# Mutating an antibody Fv against a putative bacterial endonuclease

The starting design was an antibody Fv, with a heavy chain (HC) and a light chain (LC), modelled against a putative bacterial endonuclease. Every structure and outcome here came from a computational model of the interface, not from measurement.

Target: MKKSNVYLLTNKYNTVIYVGVTTDLVRRIYEHKTGVFRGFSYRYNCTKLVYYEEYSNMDMAIEREKQIKAGNRRRKEYLIRSTNPEWVDLAKEWLFPYV

Starting design: VH: DVQLKQSGSSLVQPSQSLSVTCTVSGFSLTKYAVHWVRQSPGKGLEWLGVIYQLGRTSYNAAFISRLSITKDNSKSQVFFKMNSLQARDTAIYYCARLGVYEQDGKYRDYWGQGTSVTVSS VL: DIQVTQTPSSLSASLGGKVTITCKTSQDVDYDMAWYQHKPGKGPRLLIHYADDLAPGIPSRFSGSGSGRDYSFSISNLEPEDIATYYCLQQRSPYTFGGGTKLEIK

Modelled complex:
Amino acid sequence: MKKSNVYLLTNKYNTVIYVGVTTDLVRRIYEHKTGVFRGFSYRYNCTKLVYYEEYSNMDMAIEREKQIKAGNRRRKEYLIRSTNPEWVDLAKEWLFPYV
Amino acid sequence: DVQLKQSGSSLVQPSQSLSVTCTVSGFSLTKYAVHWVRQSPGKGLEWLGVIYQLGRTSYNAAFISRLSITKDNSKSQVFFKMNSLQARDTAIYYCARLGVYEQDGKYRDYWGQGTSVTVSS
Amino acid sequence: DIQVTQTPSSLSASLGGKVTITCKTSQDVDYDMAWYQHKPGKGPRLLIHYADDLAPGIPSRFSGSGSGRDYSFSISNLEPEDIATYYCLQQRSPYTFGGGTKLEIK
């Protein structure tokens, strides 16, 4: 069963939070980290994965992304703290076979 | 389905160590933290500690000198060890995955069945 | 560690009534407060998280509120099944449970 993800990225200083959705989280995080995307997350150096959720279909993930985006920073920080209170990069040991 | 299954009840002599194994299924320890909580007659619920996805831990200050939480991601097991038990440590010990949004969009806890520990005196 | 003071330690109330339990923290926990129900022989049951968000399947007669260091939990239209001990849990790691409130229905 294919999974969709909602994820939160931040910069080195934890000052900007980016919310995204994808059907391939590992590839998407690789693309953020290597600067393939030149949008908002690249502009603000958001390459550190600090939170994600898994969904069984993309429609649910999109709706969740909208909910999180509509929330204030305090609400996003609550999500991050629930599983990652030190804001470590959850992808730091991931293998990126795309290189 | 998400499940946390704990090793069985024990009778422990004073000053000895307690070891409890929490075996998880339906989720990966590389993606979710696991918490430990106990319930005692004298103090009710007490939060003891947590091990996060990347292996970092946080402990209740009252227990930090005698508590160790470790895990083996490949075996889906979390290991709880507490040293120097006394009568006041008689309690039911739980492992739990606290508060996570599930695939259906709902926020849920999952708790182990509990491990009853009696410290004889 | 963040200290949590839960009051009262016990309550007695009538069926159909309303009760309120409070938790005060030694530091601002910024809505990171949950409320749990605990009954003998059962594991703890999550009722409320993030101060006022009901967990799935929890009736709307349970409610939470508060901010900063001061949080409240209420049960309205008390039912016999609400006989339990209730705990707050501040969720700024390291977490801290309140001391509990034993609810009896007279």

Numbering is sequential along each chain, not by an antibody scheme. Binder residues always carry HC or LC.

The HC lay across the target's strand around Glu53 and its loop around Pro85, where HC Arg56 paired with target Glu86. The LC faced a helix, setting aspartates against target Arg74, Arg75 and Arg81 and contacting Tyr78. Each variant was compared with the baseline, the best design up to that point.

## Variant 1: LC Asp30Thr, LC Ser93Gly

LC Asp30 formed a salt bridge with target Arg74, and LC Ser93 rested on target Pro85. Replacing both brought a large predicted loss, and the baseline stayed. The variant could not be placed reliably, so lost charge pairing and a looser loop are only possible causes.

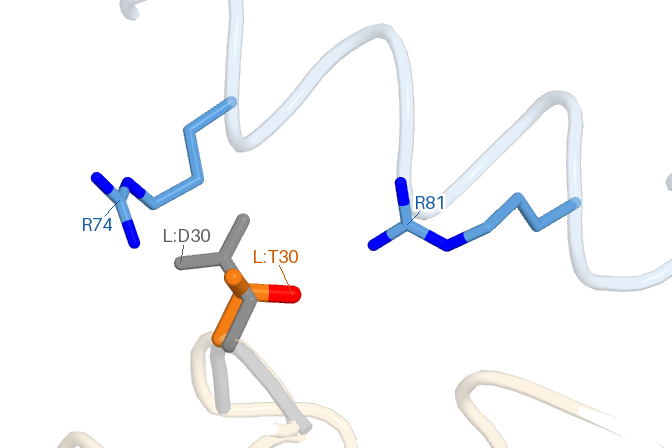
LC Asp30Thr overlaid on the baseline pose near target Arg74 and Arg81, with the old side chain gray, the new one orange and target residues blue. These views use one predicted model apiece and draw its polar contacts as dashes; the text follows the consensus of the predictions, so the two can differ.

## Variant 2: HC Leu54Gly, HC Tyr101Gly, LC Arg92Asn

HC Leu54 touched target Val88 and Lys92, HC Tyr101 met target Glu53, Arg64 and Leu79, and LC Arg92 lay against the like-charged target Arg81. Predicted affinity was lower, and the mutations were dropped. No dependable pose emerged, but glycine has no side chain, so lost packing may have outweighed any relief of repulsion.

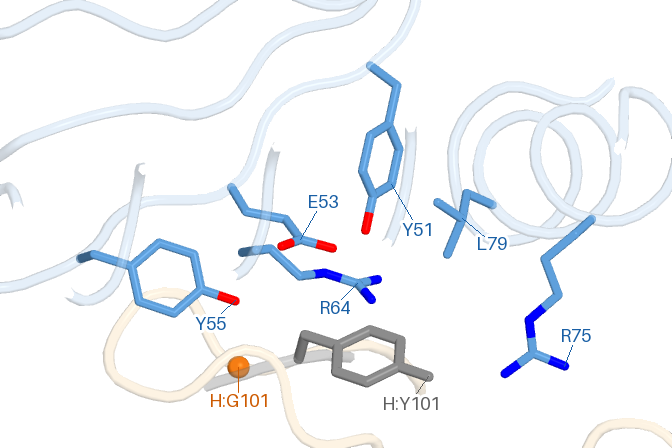
HC Tyr101Gly overlaid on the baseline pose near target Glu53, Arg64 and Leu79.

## Variant 3: HC Val100Thr

HC Val100, in CDR-H3, had no lasting contact with the target. The mutation was computed to be favorable and entered the baseline. Threonine, similar in shape but polar, made no lasting contact either. HC Lys31 lost its packing on target Tyr52, and HC Gln53 its hydrogen bond to target Thr83, so the contacts did not explain the gain.

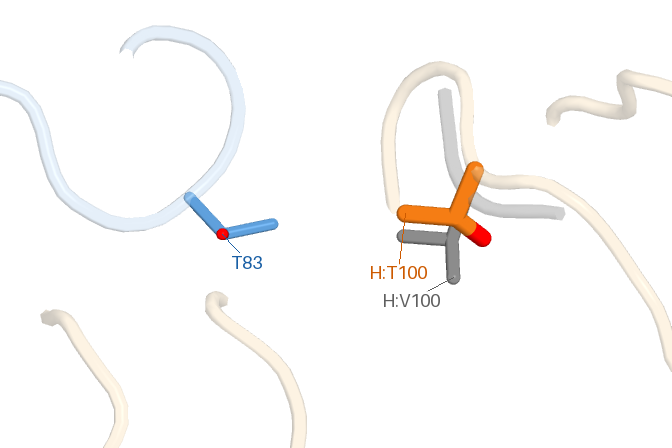
HC Val100Thr with target Thr83.

## Variant 4: HC Ala33Ile, HC Tyr101Pro

HC Ala33, in CDR-H1, had no regular partner, while HC Tyr101, in CDR-H3, touched target Glu53, Arg64 and Leu79. The pair gave a large predicted gain and was carried forward.

The pose shifted, with isoleucine reaching target Pro85 and proline settling on target Tyr51 and Leu79. HC Tyr32 met target Thr83, and HC Lys31 traded its salt bridge to target Glu54 for a hydrogen bond to the backbone of target Tyr52. Added nonpolar packing and a stiffer loop may both have helped, though neither mutation was tested alone.

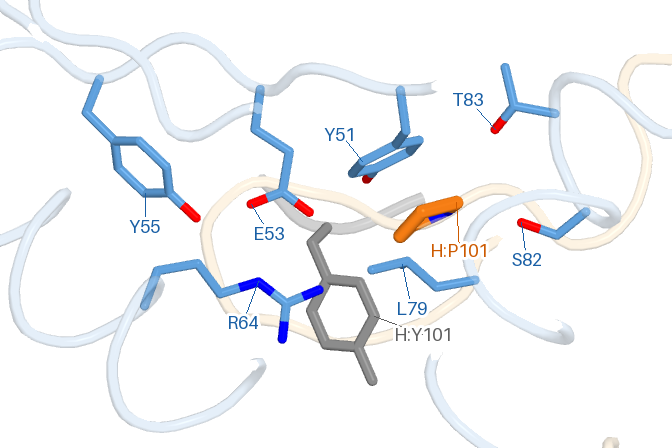
HC Tyr101Pro with target Tyr51, Glu53, Arg64 and Leu79.

## Variant 5: HC Lys31Arg, HC Gln53Leu, LC Ser93Leu

HC Lys31 held target Tyr52, and HC Gln53 bonded to the backbone of target Thr83 while touching Asn84 and Leu90. LC Ser93 now lacked a steady partner. Predicted affinity was higher, and all three mutations joined the baseline.

Arginine kept the lysine's contacts, HC Leu53 retained only target Asn84, and LC Leu93 reached target Pro85. Covering more of that nonpolar ring was a plausible benefit, but the contributions could not be separated.

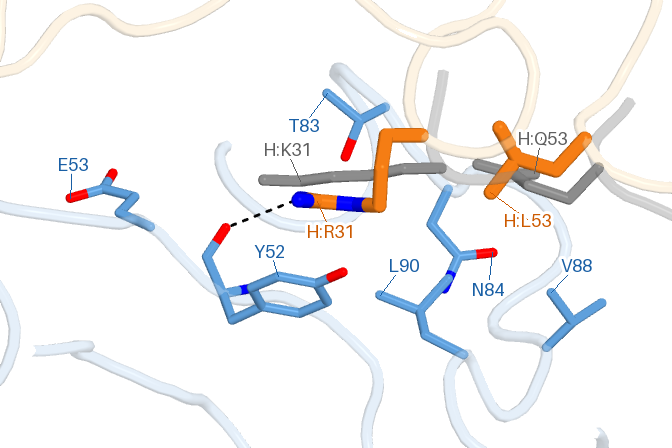
HC Gln53Leu and HC Lys31Arg with target Tyr52, Thr83 and Asn84.

## Variant 6: HC Leu53His

HC Leu53, in CDR-H2, leaned on target Asn84. Histidine produced a predicted loss, so leucine stayed. The new ring kept that contact, added target Val88 and hydrogen-bonded to the backbone of target Thr83. Stripping water from a polar side chain may have cost more than the bond repaid.

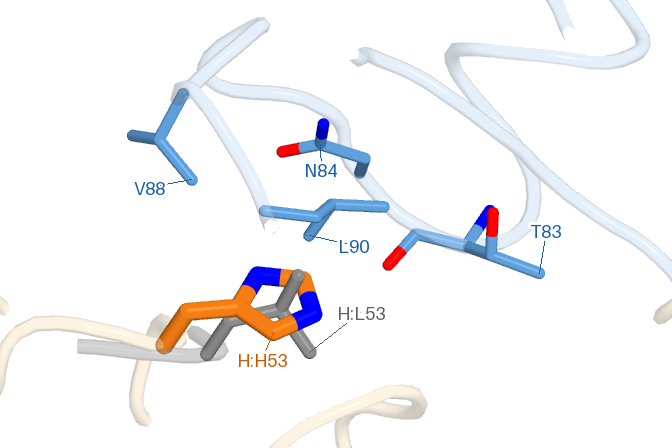
HC Leu53His with target Thr83, Asn84 and Val88.

## Variant 7: HC Tyr52Phe, LC Tyr31Trp

HC Tyr52 covered target Pro85 and Glu86, and LC Tyr31 lay against target Arg74. Predicted affinity was essentially unchanged, and the baseline stood. Both new rings kept these contacts, suggesting that the hydroxyls were dispensable. LC Asp30 lost its salt bridge to target Arg74, perhaps offset by a new hydrogen bond from LC Tyr50 to that arginine.

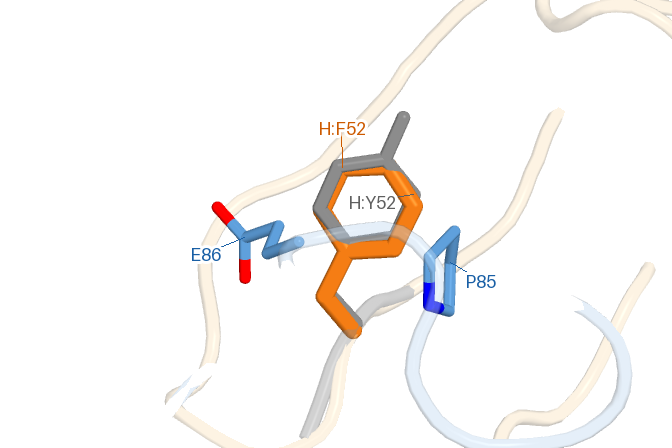
HC Tyr52Phe with target Pro85 and Glu86.

## Variant 8: HC Arg31Tyr, LC His49Val

HC Arg31 bonded to the backbone of target Tyr52, while the framework residue LC His49 bonded to and packed against target Tyr78. The variant was computed to be strongly unfavorable and was discarded. Tyrosine still touched and hydrogen-bonded to target Tyr52, though no longer through the target's backbone, and valine only grazed target Tyr78. Losing either original bond could have been responsible.

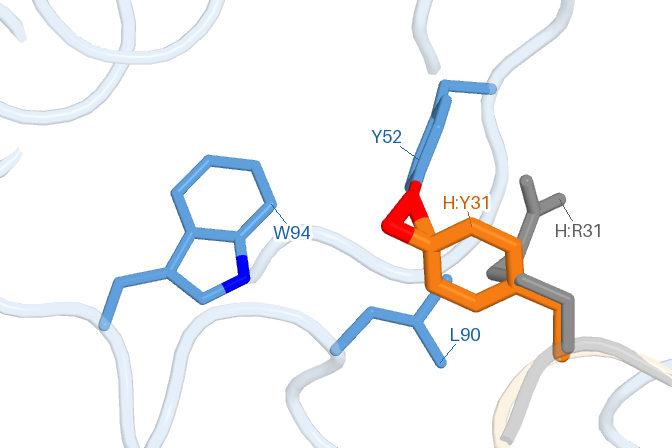
HC Arg31Tyr with target Tyr52, Leu90 and Trp94.

## Variant 9: HC Tyr107Val, LC Asp30Trp

HC Tyr107 sat against target Tyr78, and LC Asp30 paired with target Arg74. A predicted loss followed, and neither mutation was kept. Tryptophan touched the arginine without pairing with its charge. Valine scarcely reached target Tyr78, and LC Asp32 and LC His49 stopped packing there too, so poorer coverage of that ring probably contributed.

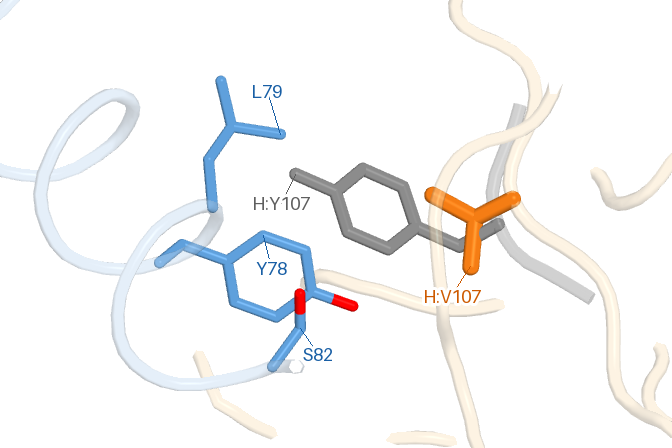
HC Tyr107Val with target Tyr78, Leu79 and Ser82.

## Variant 10: HC Gln103His

HC Gln103 bonded to the backbone of target Glu54 and touched Tyr55. The mutation was computed to be neutral and was not adopted. Histidine stayed against target Tyr55 and bonded to it through its own backbone, apparently an even exchange.

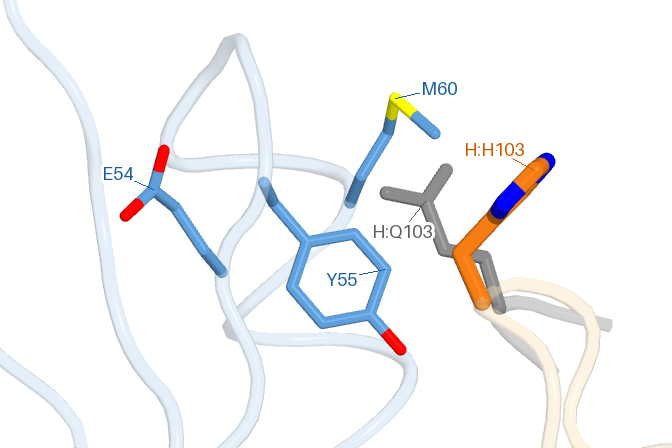
HC Gln103His with target Glu54, Tyr55 and Met60.

## Variant 11: HC Tyr32Leu, HC Leu53Gly, LC Tyr31Asp

The original side chains touched target Thr83, Asn84 and Arg74, respectively. Predicted affinity was much lower, leaving the baseline in place. Aspartate gained a salt bridge to target Arg74, but both mutated HC positions lost contact, and HC Leu54 left target Val88. The new charge pair seemingly could not replace the missing packing.

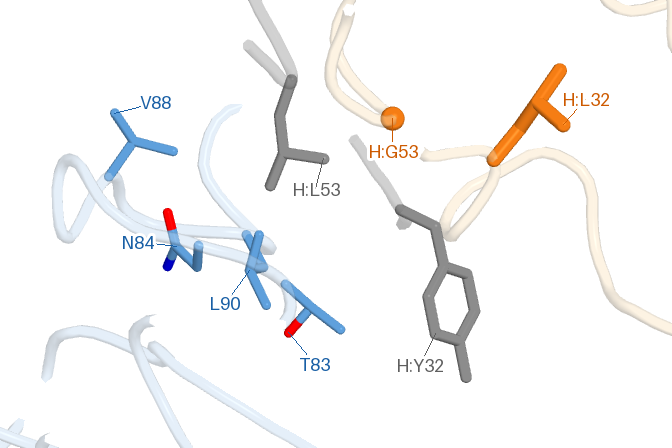
HC Leu53Gly and HC Tyr32Leu with target Thr83, Asn84 and Val88.

## Variant 12: LC Asp32Tyr, LC Tyr50Leu

LC Asp32 touched target Tyr78 and paired with Arg81, while LC Tyr50 spanned target Arg74, Arg75 and Tyr78. Predicted affinity stayed about level, and the baseline was retained. Leucine preserved its predecessor's contacts. The new tyrosine packed against target Tyr78 and Arg81 and bonded to the former's backbone, which may have compensated for the salt bridge.

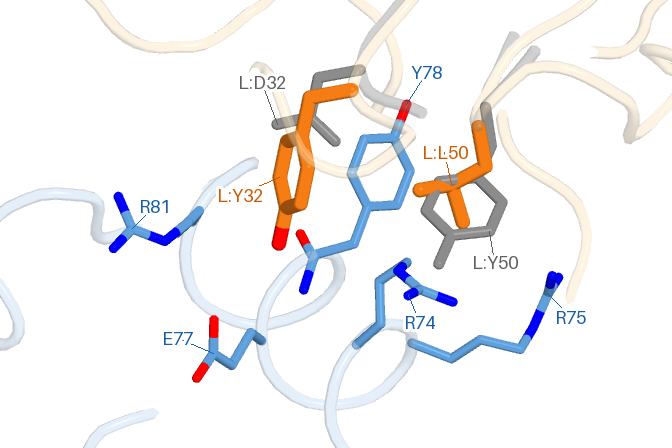
LC Tyr50Leu and LC Asp32Tyr with target Arg74, Arg75, Tyr78 and Arg81.

## Variant 13: HC Tyr52Arg, HC Pro101His, HC Asp104Gln

HC Tyr52 covered target Pro85 and Glu86, HC Pro101 met target Tyr51 and Leu79, and HC Asp104 brushed target Gln67. The result was a large predicted loss, and the set was dropped.

Arginine added a salt bridge to target Glu86, while glutamine took over target Glu54 and Tyr55 from HC Gln103. Histidine kept target Leu79 but exchanged Tyr51 for Glu53. Losing proline's fit possibly outweighed the new polar contacts.

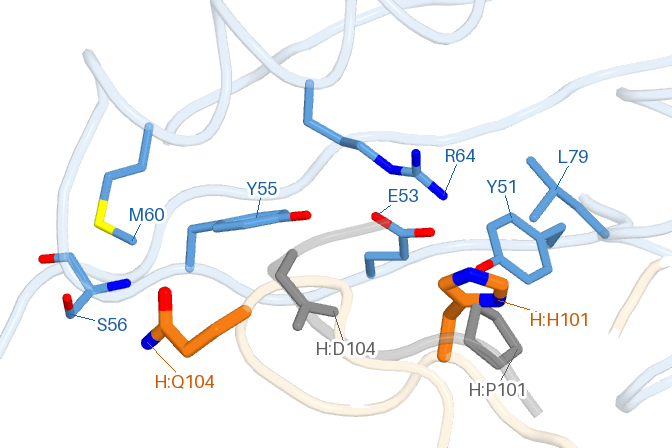
HC Pro101His and HC Asp104Gln with target Tyr51, Glu53, Tyr55 and Leu79.

## Variant 14: HC Tyr32Gln, HC Pro101Met

HC Tyr32 rested on target Thr83, and HC Pro101 on target Tyr51 and Leu79. This pair was computed to be highly unfavorable and was set aside. Glutamine hardly reached the threonine, and methionine lay against target Glu53 and Arg64 instead of proline's partners. Flexible chains may have been poor substitutes for rings at either site.

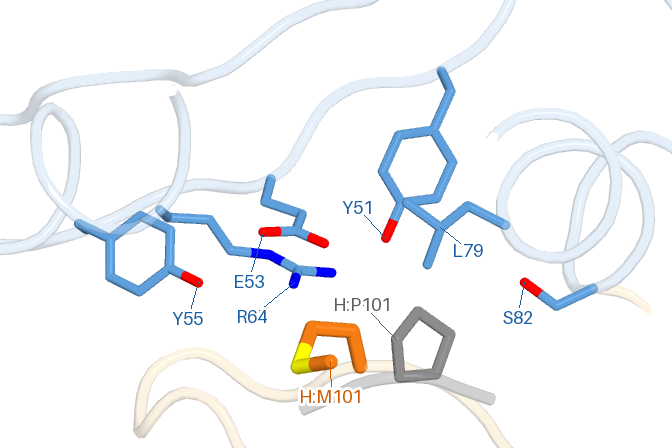
HC Pro101Met with target Tyr51, Glu53, Arg64 and Leu79.

## Variant 15: HC Arg31Tyr, LC Asp30Tyr, LC Tyr31Asp

HC Arg31 held the backbone of target Tyr52, while LC Asp30 and LC Tyr31 both contacted target Arg74. Predicted affinity was far lower, and the baseline remained. The pose was too uncertain to interpret. HC Arg31Tyr had also featured in variant 8, making it a suspect, but it was never isolated.

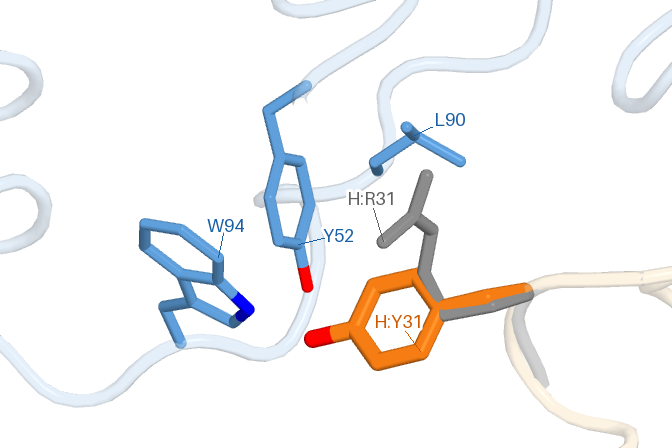
HC Arg31Tyr overlaid on the baseline pose near target Tyr52, Leu90 and Trp94.

## The final design

Variant 5 was the best overall, with a large predicted gain over the start and a confidently modelled interface. It carried HC Lys31Arg, HC Ala33Ile, HC Gln53Leu, HC Val100Thr, HC Tyr101Pro and LC Ser93Leu.

Final design: VH: DVQLKQSGSSLVQPSQSLSVTCTVSGFSLTRYIVHWVRQSPGKGLEWLGVIYLLGRTSYNAAFISRLSITKDNSKSQVFFKMNSLQARDTAIYYCARLGTPEQDGKYRDYWGQGTSVTVSS VL: DIQVTQTPSSLSASLGGKVTITCKTSQDVDYDMAWYQHKPGKGPRLLIHYADDLAPGIPSRFSGSGSGRDYSFSISNLEPEDIATYYCLQQRLPYTFGGGTKLEIK

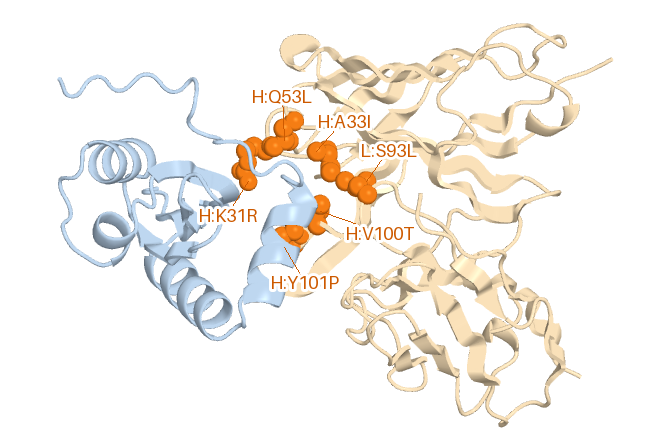
The final complex, with the target pale blue, the binder pale orange and side chains that differ from the start as orange spheres.

## What this target wants from a binder

The predictions favored nonpolar packing: HC Pro101 against target Tyr51 and Leu79, and HC Ile33, LC Leu93 and an aromatic at HC position 52 around target Pro85. They also favored keeping HC Tyr32 on target Thr83, HC Arg31 at the backbone of target Tyr52, and HC Tyr107 and LC His49 on target Tyr78. Most of this evidence came from combined mutations. The isolated preferences were threonine over valine at HC position 100 and leucine over histidine at HC position 53.

Aspartates suited the arginine-rich helix, and every variant replacing LC Asp30 brought a predicted loss, although individual salt bridges there appeared exchangeable for other contacts. The predictions argued against cutting contact residues down to glycine, replacing HC Pro101, or sacrificing established packing for an extra hydrogen bond or charge pair.